# Side-chain swaps in a minibinder against elongation factor P

This site on elongation factor P, from an unclassified Candidatus Omnitrophota bacterium, posed a mixed chemical problem. Its strands and loops displayed aromatic and aliphatic side chains beside acids, amides and backbone groups, so a binder had to cover the greasy parts while leaving the polar ones with partners. The starting design, a 66-residue minibinder, met this surface mainly with its third and fourth helices.

Target sequence, possibly one domain of the protein: MQAKDLRQGATIVVKGDIQIVTDFRHYTPGNKRGFVQATIQSLRTGKIVQNRFSSTEEIQEANLDSKRCQFLYRDQEGHHFMDLAEFHSFPISDTLIGEKKYYLKENDEMDVDFYEGQPVRVVIPNHVYLKLTESPPWVKGDSVSNNMKPAVAETGLKIQVPIFLKEGDVVKVDTRTGEYLGRQ

Starting binder sequence: NPGVEEVENYASSEDKDEEGAVELAKKYISEFKEAGKKEDIPQIIKIFNKYFPDRSGLKILVKFIQ

Co-folded model of the target and the binder:
Amino acid sequence: MQAKDLRQGATIVVKGDIQIVTDFRHYTPGNKRGFVQATIQSLRTGKIVQNRFSSTEEIQEANLDSKRCQFLYRDQEGHHFMDLAEFHSFPISDTLIGEKKYYLKENDEMDVDFYEGQPVRVVIPNHVYLKLTESPPWVKGDSVSNNMKPAVAETGLKIQVPIFLKEGDVVKVDTRTGEYLGRQ
Amino acid sequence: NPGVEEVENYASSEDKDEEGAVELAKKYISEFKEAGKKEDIPQIIKIFNKYFPDRSGLKILVKFIQ
């Protein structure tokens, strides 16, 4: 593909490493050849860099195979998944999972993307529902911002929620920001 | 599915035995594979996560399923 055809969320190969395009901007200077400045993140390491491409530069698109999987459990080797077509199980390291651990519940089904037979990305929805396990009552005199208080969800996610929510309440959470979106 | 229901009934019983639940689950997983009804296998995993939190039975089943 050419750099001018980049889109947010595209997966590409740069210097033999699989990257995701998280942001980009086209520049078309007068009397000069255009270029794309892209923010790319390694799917293997999580390292984020800005990279400049000529608009007509050929970029190797990464071909990912997506498999429907079930999250089984977590242990010292990482998060264990099983594909639902052939029932192969595999660990995904805690490093690769990163902050997504706060949005995974045992038995959840999701897509896992593979590059050259290796898992490189767990695809989570834009929002999930999580039960609060700690939601201490707000007391007068505490610092309160926008009628929100700190709480903890069942996955260990620390989240600001409305002060009327209590332990056991189920909340909708934005998986991209970790923010409260609403009550279930 | 009657097989999934039977596994859950056993796993929730007062007299449950994790090894017994594993053998019952293996039976139905084999039947599901032969019948092409593989969509019921995730439900058996869910039952084991719910009723057997030590994971020993679940790990045996995951190896068996492969």

All structures and outcomes here came from comparing computed models of the complex, and none was measured. Each mutant was judged against the incumbent, the best design up to that point.

## 1. L58Y

The binder's L58, in helix 4, lay against the target's Y73. Here is what L58Y did to this binder: it lowered predicted affinity. The tyrosine could not be placed reliably, so its contacts were unknown. Possibly the larger ring fitted less well than leucine beside Y73. Leucine stayed.

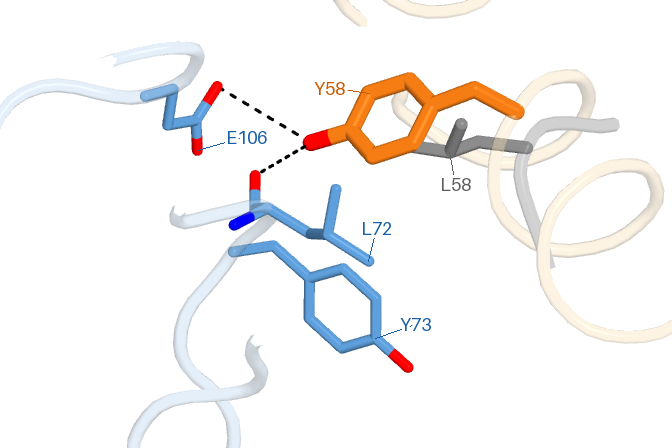
L58Y near the target's L72, Y73 and E106, with the old side chain gray, the new one orange and target residues blue. Each close-up shows one of several predicted models, with close polar atoms joined by dashes; the text follows the consensus of the predictions, so the two can differ.

## 2. R55K

R55, in a binder loop, touched the target's Y73 and formed a salt bridge with its E106. When R55K was introduced into the incumbent, predicted binding improved greatly. Lysine made the same contacts, so these did not explain the gain, although its slimmer, more flexible side chain may have settled more easily between ring and acid. This mutant became the incumbent.

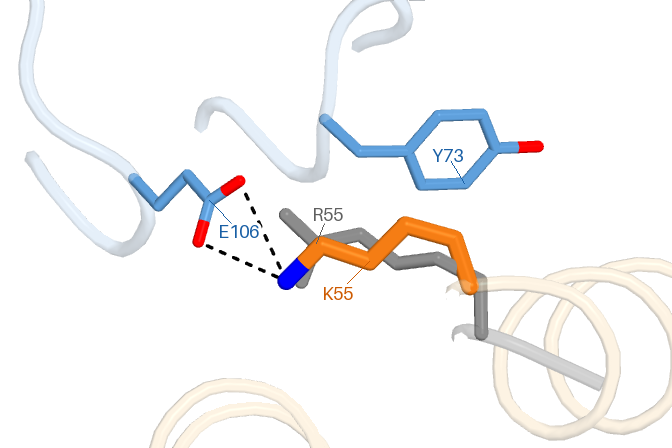
R55K with the target's Y73 and E106.

## 3. P42I

The binder's P42, in helix 3, rested on the target's L84 and hydrogen-bonded through its backbone to the target's Q70. When it came to P42I, modelled binding got better. Isoleucine gave up that bond but reached both L84 and F87 on the target. Nearby, binder K38 gained a hydrogen bond to the backbone of target A85, and binder K46 gained contact with target Q70 and a backbone hydrogen bond to target N107. Binder I45 lost touch with target Q70 and L72. Fuller coverage of the hydrophobic patch probably helped, perhaps with a small reseating of the helix. The swap was carried forward.

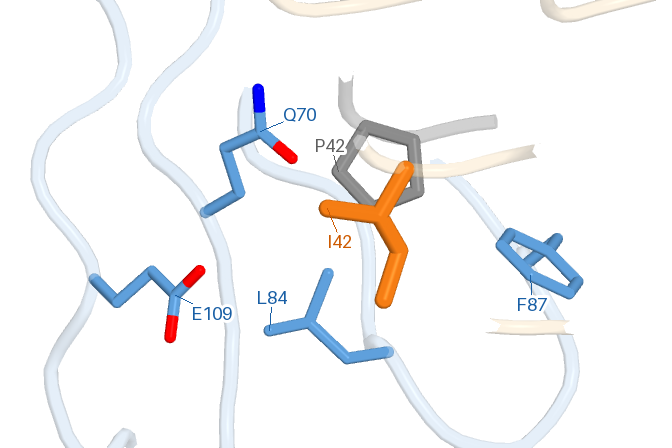
P42I with the target's Q70, L84, F87 and E109.

## 4. K38L

K38, in binder helix 3, lay on the target's F87 and hydrogen-bonded to the backbone of its A85. What K38L did was leave predicted affinity about the same. Leucine kept the ring contact without the hydrogen bond, and binder Q66 came to touch target H88. Nonpolar contact with F87 may have been what mattered here. The swap was not kept.

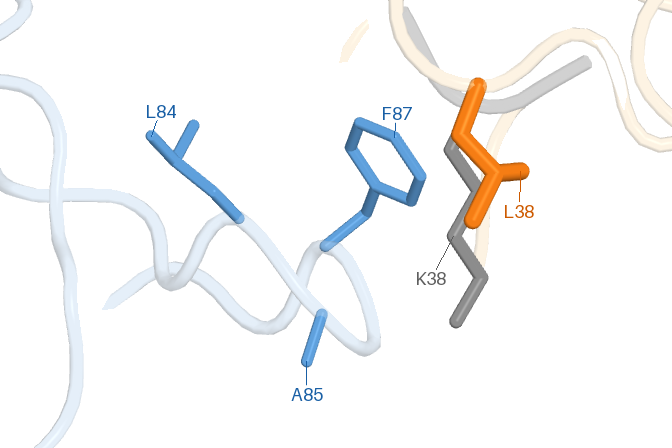
K38L with the target's L84, A85 and F87.

## 5. E18K

The binder's E18, in helix 2, had no lasting contact with the target. When E18K entered the incumbent, predicted binding held steady. Lysine also stayed clear of the target, although binder Q66 again picked up target H88. The charge reversal was probably too remote to matter, and glutamate remained.

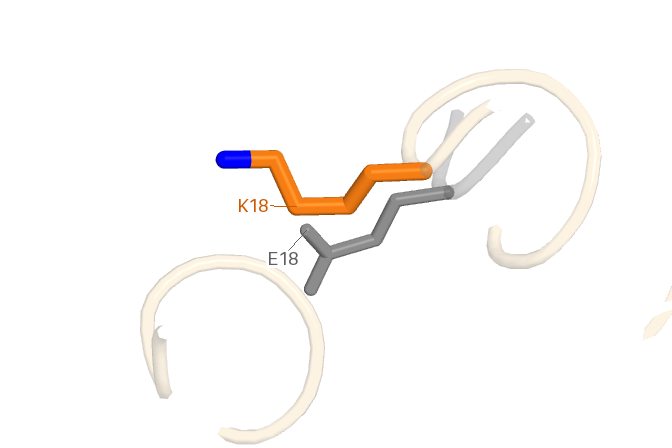
E18K, with no target residue near enough to draw.

## 6. F64H

F64 belonged to binder helix 4 but did not consistently touch the target. As for F64H, computed binding stayed about where it was. Histidine found no partner either, which likely explained the indifference. A new hydrogen bond from binder Q66 to the backbone of target F87 brought no evident benefit, and the incumbent stood.

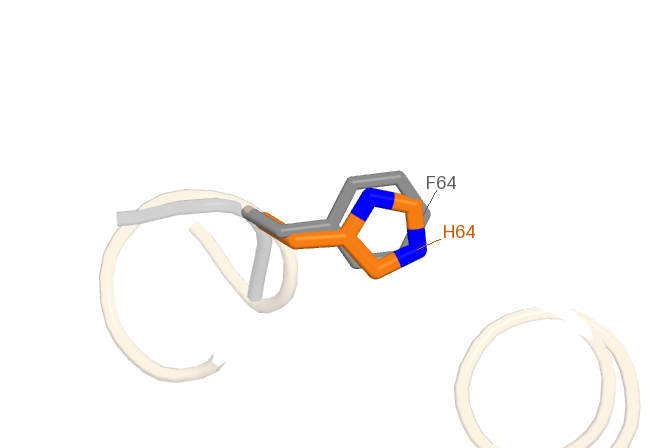
F64H, with no target residue within drawing distance.

## 7. L58N

This swap replaced the binder leucine beside the target's Y73 with a polar residue of similar size. Here is what L58N did: it reduced predicted affinity. Asparagine made no stable contact with the target. Together with the tyrosine mutant, this suggested that Y73 was best served by a medium-sized aliphatic neighbour. Leucine was retained.

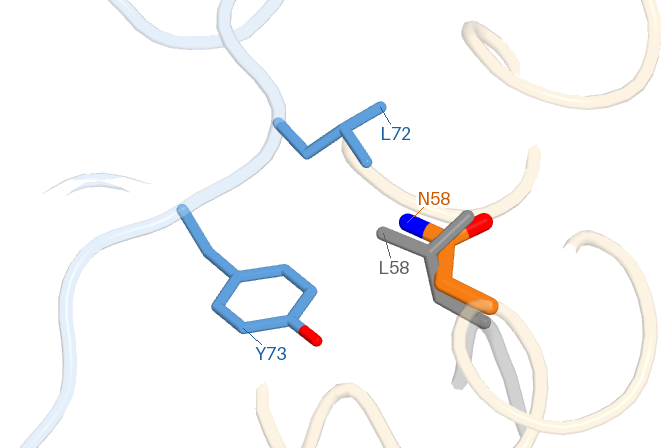
L58N with the target's L72 and Y73.

## 8. N49H

N49, in binder helix 3, hydrogen-bonded to the target's L72 backbone and N107, and lay against its E106 and N107. When N49H was put into the incumbent, predicted binding declined sharply. Histidine kept all these contacts and even added packing against L72. However, binder I42 lost target F87, while binder K46 lost target Q70 and its backbone hydrogen bond to N107. The bulkier side chain may have held its own partners at the cost of displacing the rest of the helix. Asparagine stayed.

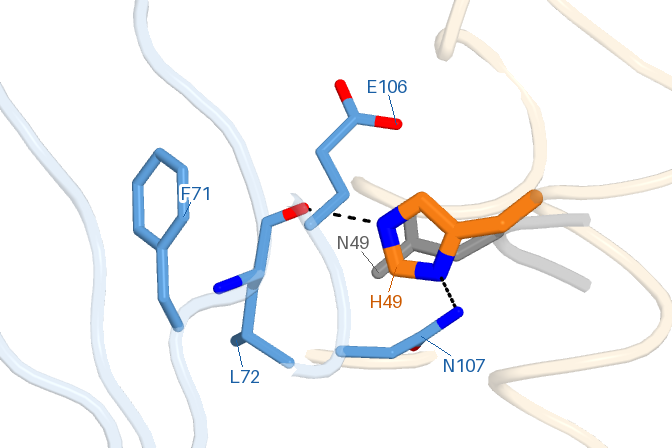
N49H with the target's F71, L72, E106 and N107.

## 9. K46A

K46, in binder helix 3, touched the target's Q70 and N107, bonded to N107 through its own backbone, and formed a salt bridge with target E109. When it came to K46A, modelled binding remained much as before. Alanine kept the packing and backbone bond with N107 but lost Q70 and E109. The salt bridge apparently added little, as is common for ion pairs open to water. The incumbent kept lysine.

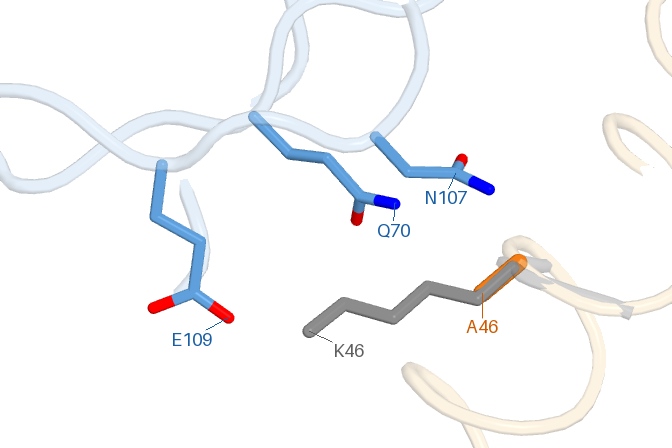
K46A with the target's Q70, N107 and E109.

## 10. K46L

The same binder lysine, with its contacts to target Q70, N107 and E109, was next exchanged for leucine. The effect of K46L was to lower predicted affinity. Leucine touched only N107 and lacked the backbone hydrogen bond, while binder Q66 gained contact with target H88. Since alanine had shed the salt bridge harmlessly, the missing backbone bond was the likelier cause. The swap was dropped.

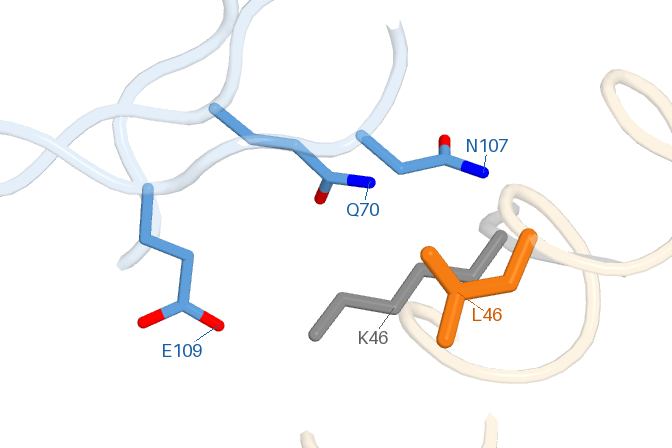
K46L with the target's Q70, N107 and E109.

## 11. I65A

I65, at the end of binder helix 4, leaned on the target's F87. When I65A was introduced, predicted binding improved. Alanine still touched F87, binder I45 now reached that ring too, binder V62 met target M82, and binder Q66 hydrogen-bonded to the F87 backbone. A salt bridge between binder K59 and target D75 was lost. Removing bulk may have let both helices settle more closely around the hydrophobic patch. This mutant became the incumbent.

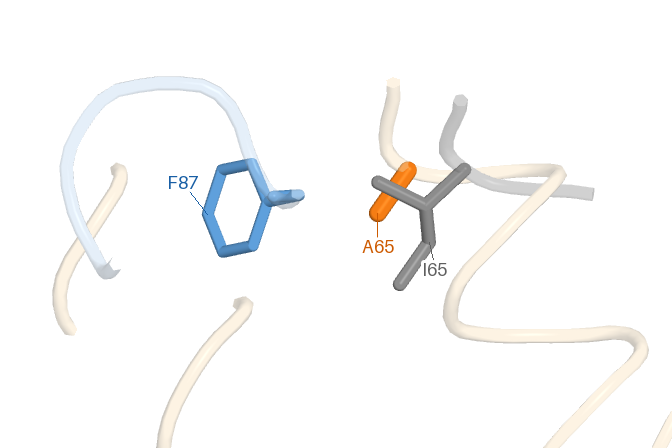
I65A with the target's F87.

## 12. K46I

In the new incumbent, binder K46 touched target Q70, N107 and E109, with its backbone bond and salt bridge intact. As for K46I, computed binding was about unchanged. Isoleucine contacted only N107 but, unlike leucine earlier, preserved the backbone hydrogen bond. That fitted the idea that this bond mattered more than the charge. The swap was not adopted.

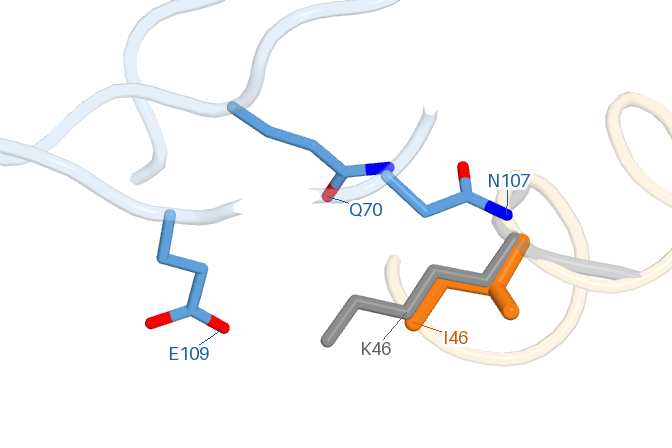
K46I with the target's Q70, N107 and E109.

## 13. K46R

This swap conserved the charge of binder K46, which sat against target Q70 and N107 and paired with target E109. Here is what K46R did: it kept predicted affinity roughly level. Arginine retained the salt bridge and the N107 contacts, lost Q70, and added a hydrogen bond to the N107 backbone. Extra polar contact seemed to buy little here, and lysine stayed.

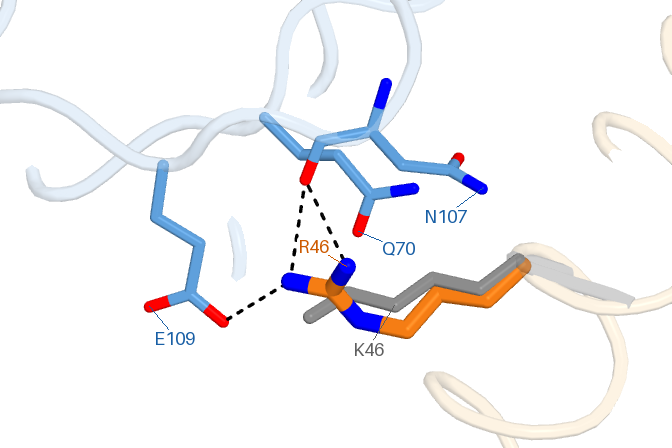
K46R with the target's Q70, N107 and E109.

## 14. K38L

Binder K38 still touched target F87 and bonded to the backbone of target A85. When K38L was repeated, now alongside I65A, predicted binding held steady. Leucine again kept only the ring contact, suggesting that the hydrogen bond was dispensable in both backgrounds. The incumbent was unchanged.

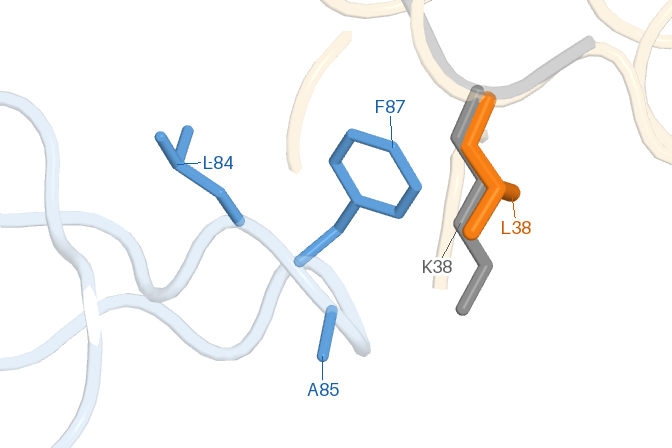
K38L with the target's L84, A85 and F87.

## 15. N49R

Binder N49 lay against target N107 and hydrogen-bonded to it and to the target's L72 backbone. When it came to N49R, modelled binding got worse. Arginine kept the L72 bond and touched N107 without bonding to it. It also lay against target E106 and formed a salt bridge there, while binder K55 lost its own. The longer side chain probably fitted the asparagine's niche poorly and competed for an acid that already had a partner. Asparagine was retained.

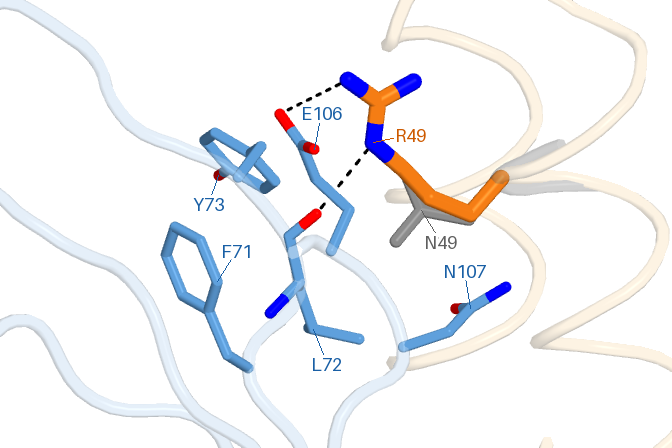
N49R with the target's F71, L72, Y73, E106 and N107.

## The resulting design

The best design combined R55K, P42I and I65A. It was predicted to bind far better than the start, and its interface was modelled with confidence.

Final binder sequence: NPGVEEVENYASSEDKDEEGAVELAKKYISEFKEAGKKEDIIQIIKIFNKYFPDKSGLKILVKFAQ

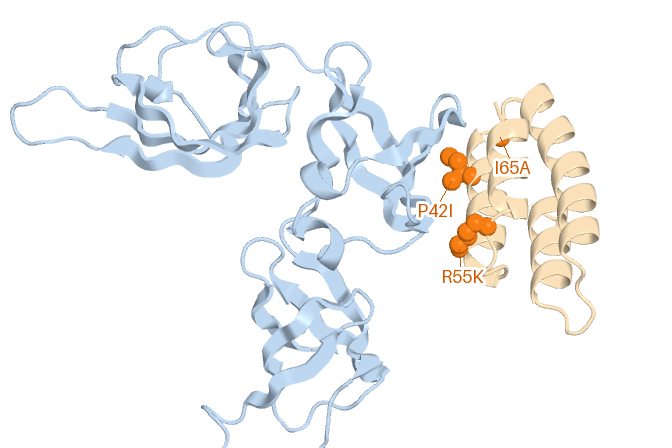
The final complex, with the target pale blue, the binder pale orange and side chains that differ from the start as orange spheres.

## What this target wanted

The predictions favored close nonpolar coverage of the target's M82, L84 and F87. Binder positions 38, 41, 42, 45, 62 and 65 supplied most of it, with isoleucine preferred to proline at 42, alanine preferred to isoleucine at 65, and lysine or leucine acceptable at 38. Beside the target's Y73, they favored leucine at binder position 58 over tyrosine or asparagine.

On the polar side, they favored a compact asparagine at binder position 49, linking the target's L72 backbone and N107, and lysine at 55, paired with target E106. Binder position 46 accepted varied side chains wherever its backbone bond to N107 survived, and swaps away from the interface, at 18 and 64, made little difference. The changes to avoid, by these predictions, were bulkier residues at 49, leucine at 46, and a second positive charge competing for E106.